The site on this phage tail protein from Pseudomonadota poses a problem of mixed chemistry. Its strands carry arginine and lysine along with hydrophobic side chains, while its loops hold several acidic residues. A binder, here a 120-residue nanobody, must accommodate all three kinds of surface at once. Every structure and binding effect described here is computed, and none has been measured.

Target sequence: MAIINNIRTVSVPSIGKLPLGDKPGTFTPSGIKREHKAGRLAEDGGHTETSVPAKLELSINLLGGVDILAINAVDNEDVTVRLADGHVHLMSQAFVTEPIPVGDGEGKITIMANTSEQIS

Starting nanobody sequence: QVQLVESGGGMVQPGGSLRLSCAASGFISGLLEDSWVRRAPGKGPEWVSDIDEDDGDTYYADSVKGRFTISRDNAKNTLYLQMNSLKPEDTALYYCVKLFLDGKRTEQSWGQGTQVTVSS

Computed backbone of the complex, before any changes:
């Protein structure tokens, strides 16, 4: 799986641009994981396929009164990831799976979508 | 509905200059991105440049940096791309591309494109 670490901006319709930290985080596009299936006999060998959702792991800058609850409540929204090289990825109907804990100083969040697509 | 019309393409010799324009009509609400993308013969889309709606910062693909300048005239609702020191490898159909928020979804609008041909 490719891990992308040159994130420039992340936008969520209900919020706008997320306030990212100095090291914004990583993006893993959706895909298919294929694993070799070992059989009892040589002719039983093959592979299995598992859908891998898109995953966005971000560091959120909490300075300036960030609305953590609104960010944590993101569900069923298209999330746009703009990379420093100009590529744009769309995470369809994305949702937060690892919310920022209320009251913590560090703002790490995980957003997932079943599918993502490079749209530019 | 937003409609985009590119203009300013044509045939030039290497080293020449062109200025592309993208006139937008209709209401522009929830704009996320304002960019130029090109498609050379036999190739997929290539990001060329974008301008950040919030702070006006400009970004360029390495292949065009120093030669191309993106700008926006908000009063005329027009996006520009000044192309200098043109090379044969700049030959492509150039599109302006806008991404918009629509509820919890992100919408994409492309113009019809304007052809740029750089040849001796």
């Amino acid at each position: 799986m490719a891990i992308i670490n040159n994130i420039r901006t992340v936008s969520v319709p209900s919020i706008g641009k997320l306030p990212l930290g100095d090291k914004p985080g990583t993006f893993t596009p959706s895909g298919i994981k294929r694993e070799h299936k070992a059989g009892r006999l040589a002719e039983d060998g093959g592979h299995t396929e598992t859908s891998v959702p898109a995953k966005l792991e971000l560091s959120i800058n909490l300075l300036g009164g960030v609305d953590i609850l609104a960010i944590n409540a993101v569900d069923n929204e298209d999330v746009t990831v703009r990379l420093a090289d100009g590529h744009v990825h769309l995470m369809s109907q994305a949702f937060v799976t690892e919310p920022i804990p209320v009251g913590d100083g560090e703002g790490k969040i995980t957003i997932m979508a079943n599918t993502s697509e490079q749209i530019s | 509905q937003v409609q985009l019309v590119e203009s300013g393409g044509g045939m030039v010799q290497p080293g020449g200059s062109l200025r592309l324009s993208c006139a937008a009509s209709g209401f522009i609400s929830g704009l996320l991105e304002d960019s130029w993308v090109r498609r050379a013969p036999g190739k997929g889309p290539e990001w060329v440049s974008d301008i950040d709606e919030d702070d006006g910062d400009t970004y360029y693909a390495d292949s065009v940096k120093g030669r191309f300048t993106i700008s926006r005239d908000n009063a005329k609702n027009t996006l520009y791309l000044q192309m200098n020191s043109l090379k044969p490898e700049d030959t492509a159909l150039y599109y302006c591309v806008k991404l918009f928020l629509d509820g919890k979804r992100t919408e994409q609008s492309w113009g019809q494109g304007t052809q740029v041909t750089v040849s001796s």

Numbering is sequential along each chain rather than following an antibody scheme, and residues belong to the nanobody unless assigned to the target. Each round compares a mutant with the parent, the best design up to that point.

## Round 1: R105S

R105S, in CDR3, is expected to reduce affinity. The parent's arginine lies against target D78, whereas the serine variant cannot be placed reliably on the target. Serine gives up both length and positive charge, either of which may matter beside this acidic loop. R105 stays.

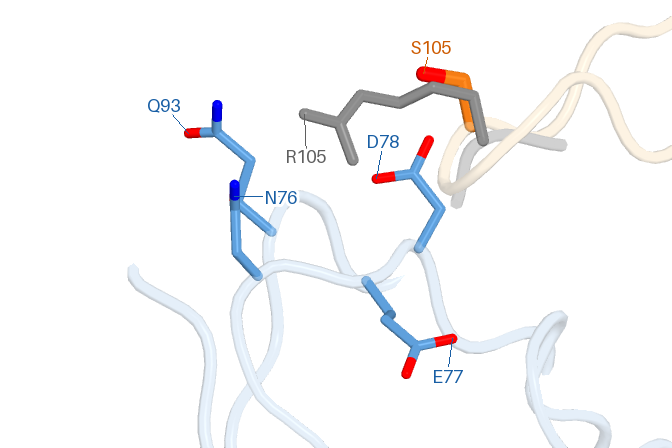
R105S is shown with target N76, E77, D78 and Q93, with the old side chain in gray, the new one in orange and target residues in blue. Dashes in these pictures mark polar contacts in a single prediction; only those that persist from model to model count as bonds in the text.

## Round 2: Y59G

With Y59G in CDR2, the modelled interaction gets weaker. Tyrosine rests against target R8, and glycine leaves no side chain to do so. The variant's binding mode is uncertain, but lost packing and a more flexible backbone are both plausible costs. The parent is unchanged.

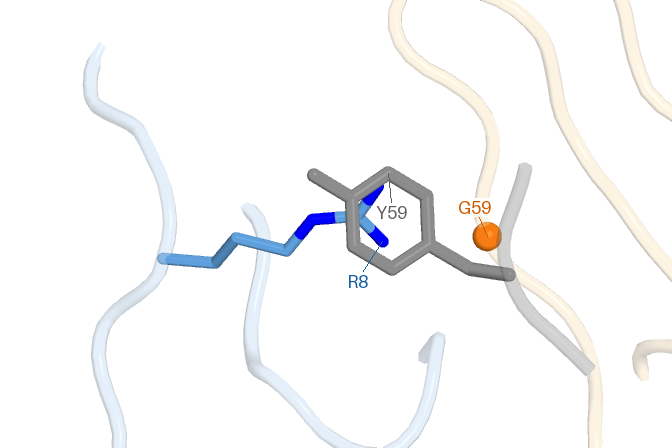
Y59G is shown with target R8.

## Round 3: L99D

The CDR3 mutation L99D is expected to hurt binding. Leucine only grazes target T80, V88 and I119, yet aspartate leaves the complex without a well-defined arrangement. A carboxylate is probably costly to strip of water beside this largely nonpolar patch, and L99 is retained.

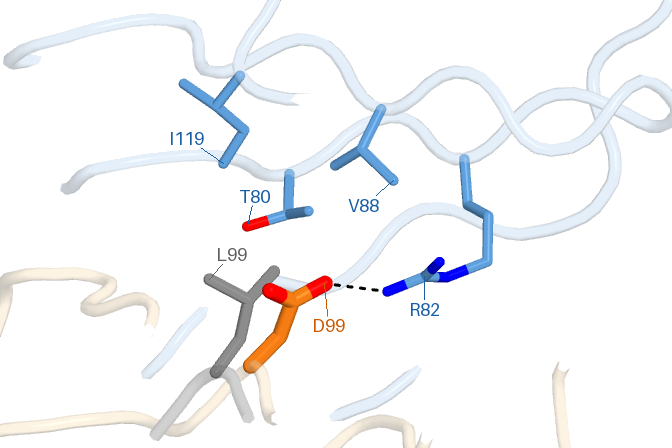
L99D appears with target T80, R82, V88 and I119.

## Round 4: K104I

Predicted affinity falls with K104I, also in CDR3. The lysine packs against target E77, and its backbone hydrogen-bonds to the backbone of target D78. Isoleucine could in principle keep that bond, but no dependable bound structure emerges. The acidic loop may prefer a flexible, positive side chain to a branched hydrophobic one. K104 remains.

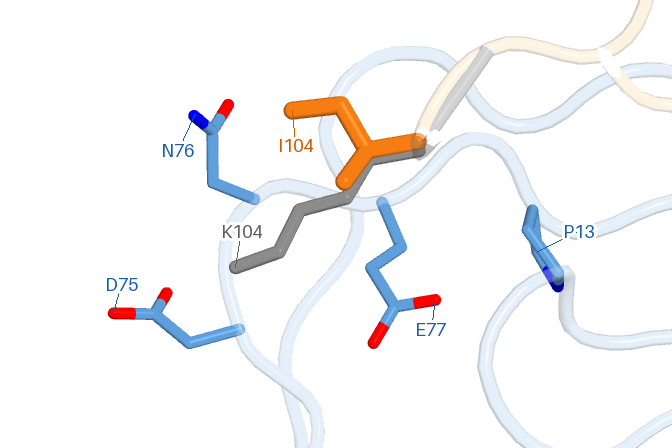
K104I is drawn with target P13, D75, N76 and E77.

## Round 5: Y59Q

Y59Q is expected to reduce affinity sharply and is not kept. The tyrosine that meets target R8 gives way to a flexible amide, and the nanobody's placement becomes uncertain. Together with the glycine result, this suggests that the arginine favors a broad aromatic partner, although the contacts do not explain why glutamine fares worse than glycine.

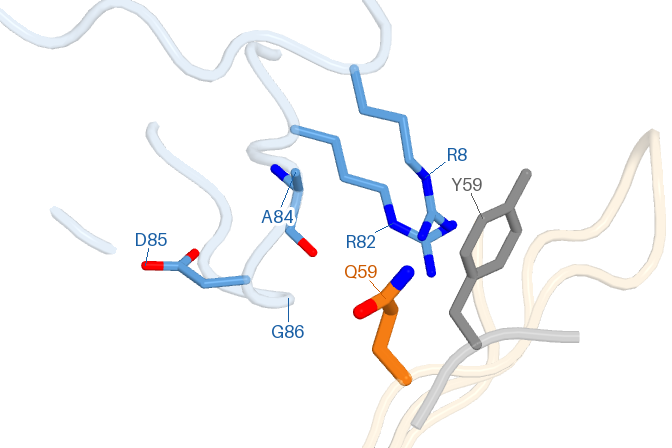
Y59Q is shown with target R8, R82, D85 and G86.

## Round 6: R105V

The modelled interaction gets much weaker with R105V. The parent's contact with target D78 cannot be followed in the variant, which has no convincing bound orientation. Valine, like serine, is short and uncharged, so both results are consistent with a need for arginine's reach or charge. The parent keeps R105.

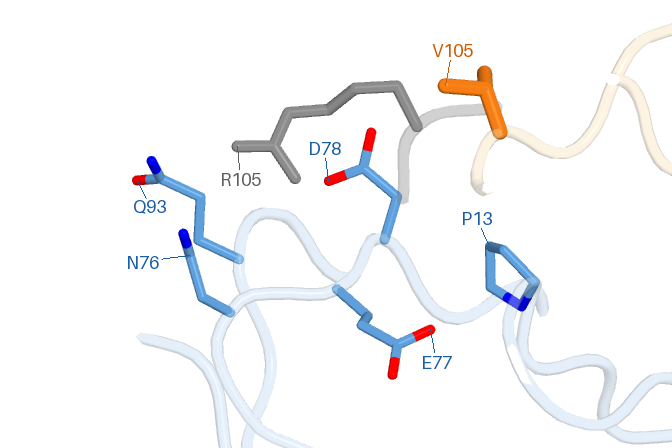
R105V appears with target N76, E77, D78 and Q93.

## Round 7: D52L

In CDR2, D52L is expected to hurt binding. Aspartate forms a salt bridge with target K17, while leucine can offer the lysine's amino group neither a countercharge nor a hydrogen bond. That missing polar partner is a likely cause, though the variant's geometry is too uncertain to confirm it. The mutation is dropped.

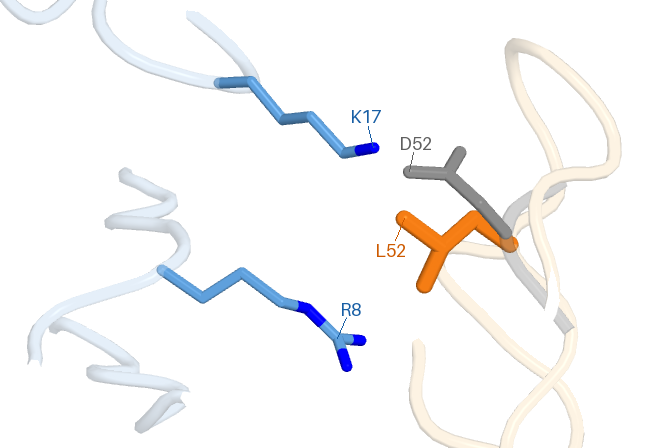
D52L is shown with target R8 and K17, with the variant laid onto the parent's pose.

## Round 8: D50E

D50E lowers predicted affinity. In the parent, this CDR2 aspartate forms salt bridges with target R8 and R82 and also packs against the latter. Glutamate preserves the charge but adds a methylene group, and the complex is no longer modelled with confidence. The arginines appear to need the carboxylate at a particular distance, and D50 stays.

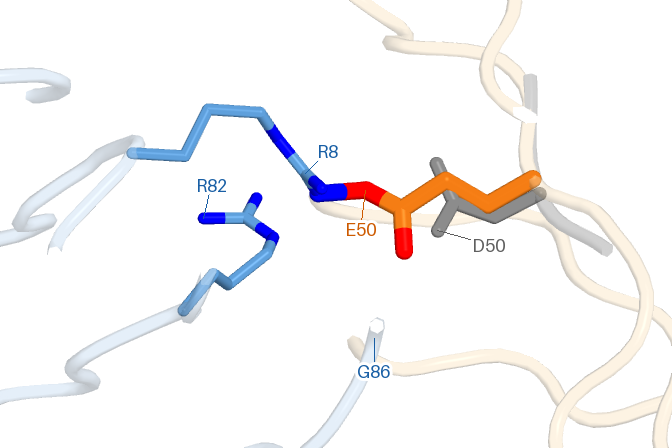
D50E is drawn with target R8, R82 and G86.

## Round 9: D52Q

D52Q is expected to enhance affinity, and the variant becomes the parent. A hydrogen bond to target K17 replaces the salt bridge, while elsewhere Q108 loses its hydrogen bond to the backbone of target I119. Read alongside D52L, this suggests that position 52 needs polarity but not charge. Because D54 already pairs with the same lysine, a neutral amide may ease repulsion within the acidic CDR2.

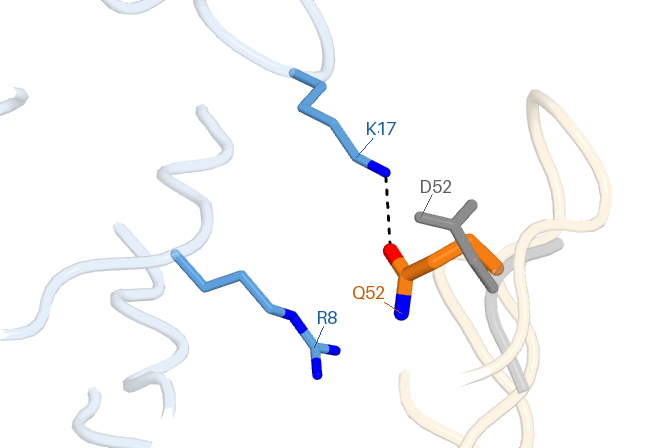
D52Q is shown with target R8 and K17.

## Round 10: L101H

With L101H in CDR3, the modelled interaction gets weaker. Histidine still sits against target P13, as leucine does, but other contacts shift. D55 gains a salt bridge to target K17 as Q52 loses its hydrogen bond there, L32 leaves target S11, and K104 no longer packs against target E77. The more polar ring may alter how the whole nanobody is seated. L101 is retained.

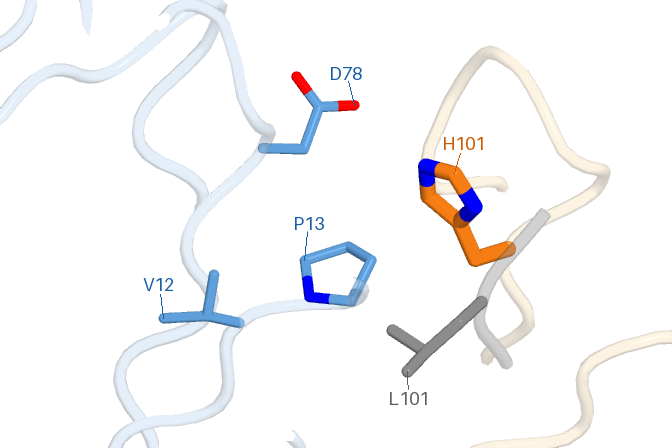
L101H appears with target V12, P13 and D78.

## Round 11: T106K

A large loss of affinity is predicted for T106K, another CDR3 mutation. In the current parent, threonine hydrogen-bonds to target T80, touches target L90 and uses its backbone to bond with target D78. The lysine variant has no trustworthy placement, possibly because a long, charged side chain cannot fit this close-set spot. It is set aside.

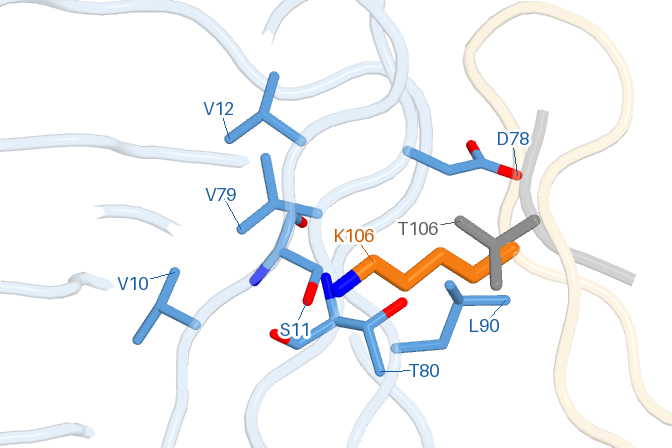
T106K is shown with target S11, D78, T80 and L90, with the variant superimposed on the parent's pose.

## Round 12: Q108K

Q108K, near the end of CDR3, is expected to reduce affinity. Glutamine only brushes target I119, whereas lysine packs against it and hydrogen-bonds to its backbone. Meanwhile, T106 gains a bond to the backbone of target D78 but loses its bond to target T80. That exchange or the added charge may outweigh the local gain, but the contacts do not settle the matter. Q108 stays.

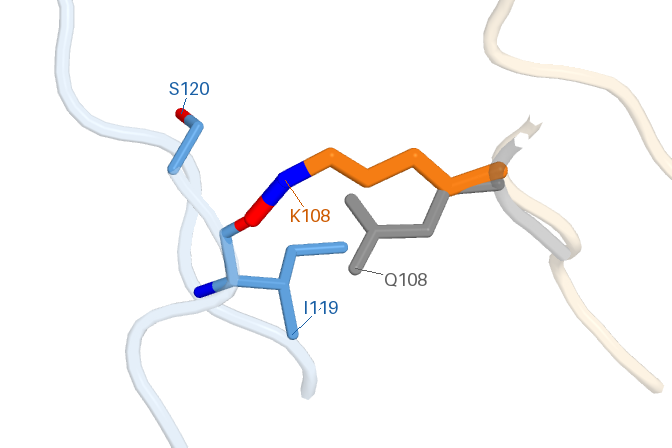
Q108K is drawn with target I119 and S120.

## Round 13: T106N

T106N weakens the modelled interaction and is not carried forward. Asparagine preserves the hydrogen bonds to target D78 and T80 and the contact with target L90, and it adds packing against target D78. These contacts do not explain the decline. Since lysine also fares poorly, threonine's compact, branched shape may simply fit best.

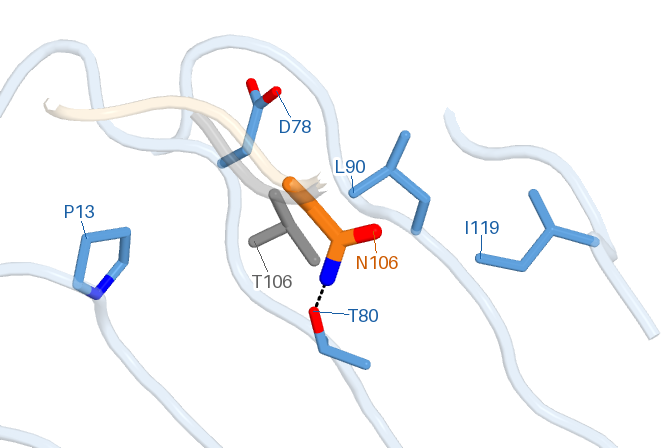
T106N appears with target D78, T80 and L90.

## Round 14: D50Y

D50Y is expected to hurt binding severely. It replaces the carboxylate that pairs with target R8 and R82 with a bulky neutral ring, and no reliable complex results. Taken with D50E, this suggests that both negative charge and small size matter here. The parent keeps D50.

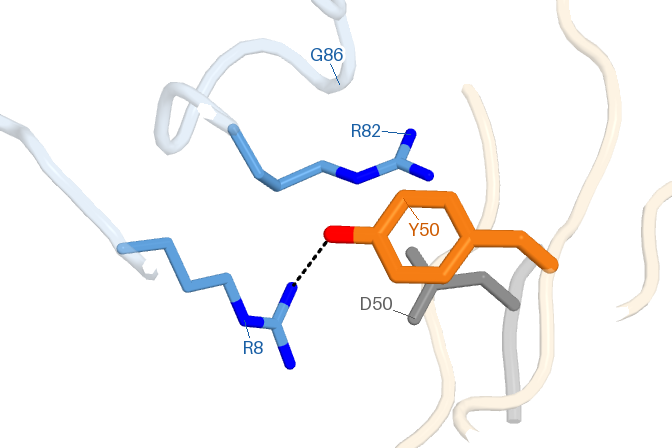
D50Y is shown with target R8, R82 and G86.

## Round 15: D57S

Predicted affinity is essentially unchanged by D57S in CDR2. Neither aspartate nor serine makes a lasting contact with the target. Elsewhere, K104 gains a hydrogen bond to the backbone of target D75, but with no clear overall benefit, and the mutation is not adopted.

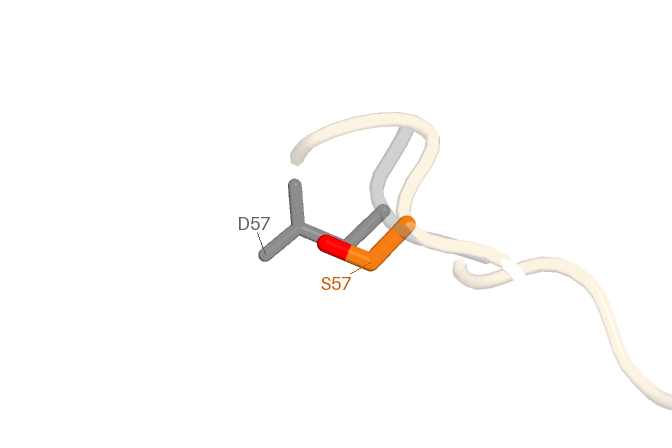
D57S is shown with no target residue close enough to draw.

## Round 16: D34S

With D34S in CDR1, the modelled interaction gets stronger, and the mutation joins D52Q in the parent. Neither residue at position 34 touches the target consistently, so the effect appears indirect. L32 now packs against target T80, L99 packs against target I119, and K104 hydrogen-bonds to the backbone of target D75. That bond also appears with D57S without benefit, making the closer leucine packing the likelier explanation.

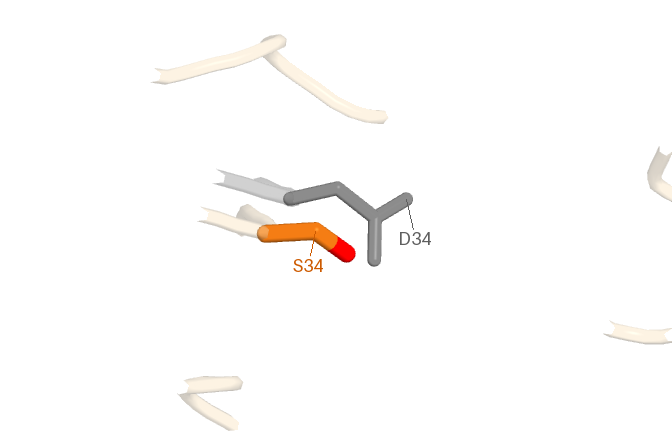
D34S appears alone, as no target residue lies near enough to include.

## Round 17: K104T

K104T is expected to reduce affinity. Threonine keeps the packing against target E77 and the backbone pairing with target D78, but lacks lysine's bond to the backbone of target D75. L32 also loses contact with target T80, R105 loses a hydrogen bond to target N76, and T106 loses its bond to the backbone of target D78. As with isoleucine, a short, neutral side chain seems less able to hold this loop. K104 remains.

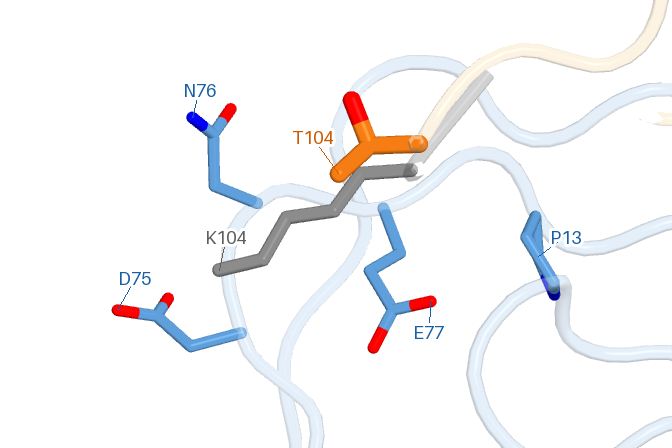
K104T is drawn with target P13, D75, N76 and E77.

## Round 18: L32I

L32I, in CDR1, makes the modelled interaction far weaker. Leucine packs against target S11 and T80, whereas isoleucine only skims the serine, and R105 loses the salt bridge it makes with target D78 in the parent. The two side chains are isomers, which points to shape: branching next to the backbone may keep isoleucine from settling onto the strands. L32 is retained.

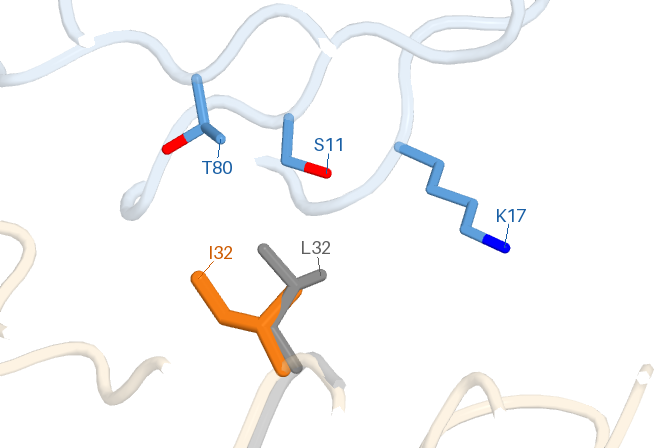
L32I is shown with target S11, K17 and T80.

## The final design and the target's preferences

The best design overall carries D52Q and D34S. It is predicted to bind far better than the starting nanobody, and its interface is modelled with moderate confidence.

Final nanobody sequence: QVQLVESGGGMVQPGGSLRLSCAASGFISGLLESSWVRRAPGKGPEWVSDIQEDDGDTYYADSVKGRFTISRDNAKNTLYLQMNSLKPEDTALYYCVKLFLDGKRTEQSWGQGTQVTVSS

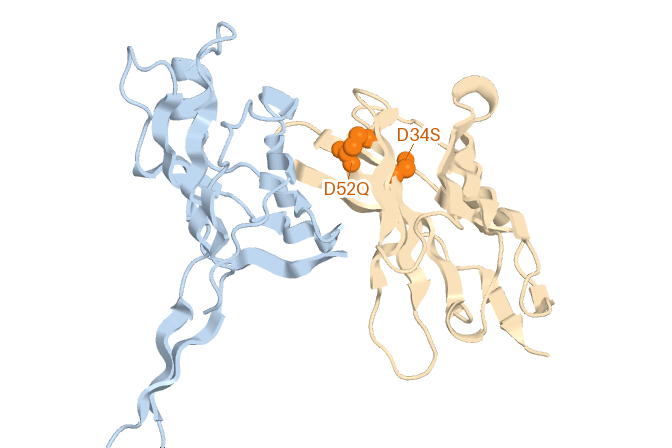
The final complex is shown with the target in pale blue, the nanobody in pale orange and the side chains changed by D34S and D52Q as orange spheres.

Opposite the target's basic residues, the predictions favor precisely placed acids. The short D50 pairs with target R8 and R82, while the aromatic Y59 rests against target R8. Target K17 is best served by a neutral hydrogen-bonding residue, Q52, beside the acidic D54. E33 also pairs with target R82, and framework W47 covers target D85 and G86, although positions 33, 47 and 54 are untested.

Along the target's acidic loop, the predictions favor long, positive side chains at K104 and R105, followed by a compact T106 that engages target D78, T80 and L90. Leucines supply further packing: L32 against target S11 and T80, L99 against target I119, and L101 against target P13. Serine is preferred to aspartate at position 34, apparently in support of that packing, and glutamine to lysine at position 108.

The changes to avoid, on these predictions, are a larger side chain at 50, a hydrophobic one at 52, loss of the ring at 59, short neutral residues at 104 or 105, and longer ones at 106. Polar replacements at 99 and 101 are also disfavored, and at 32 even leucine's isomer is expected to cost a great deal of affinity.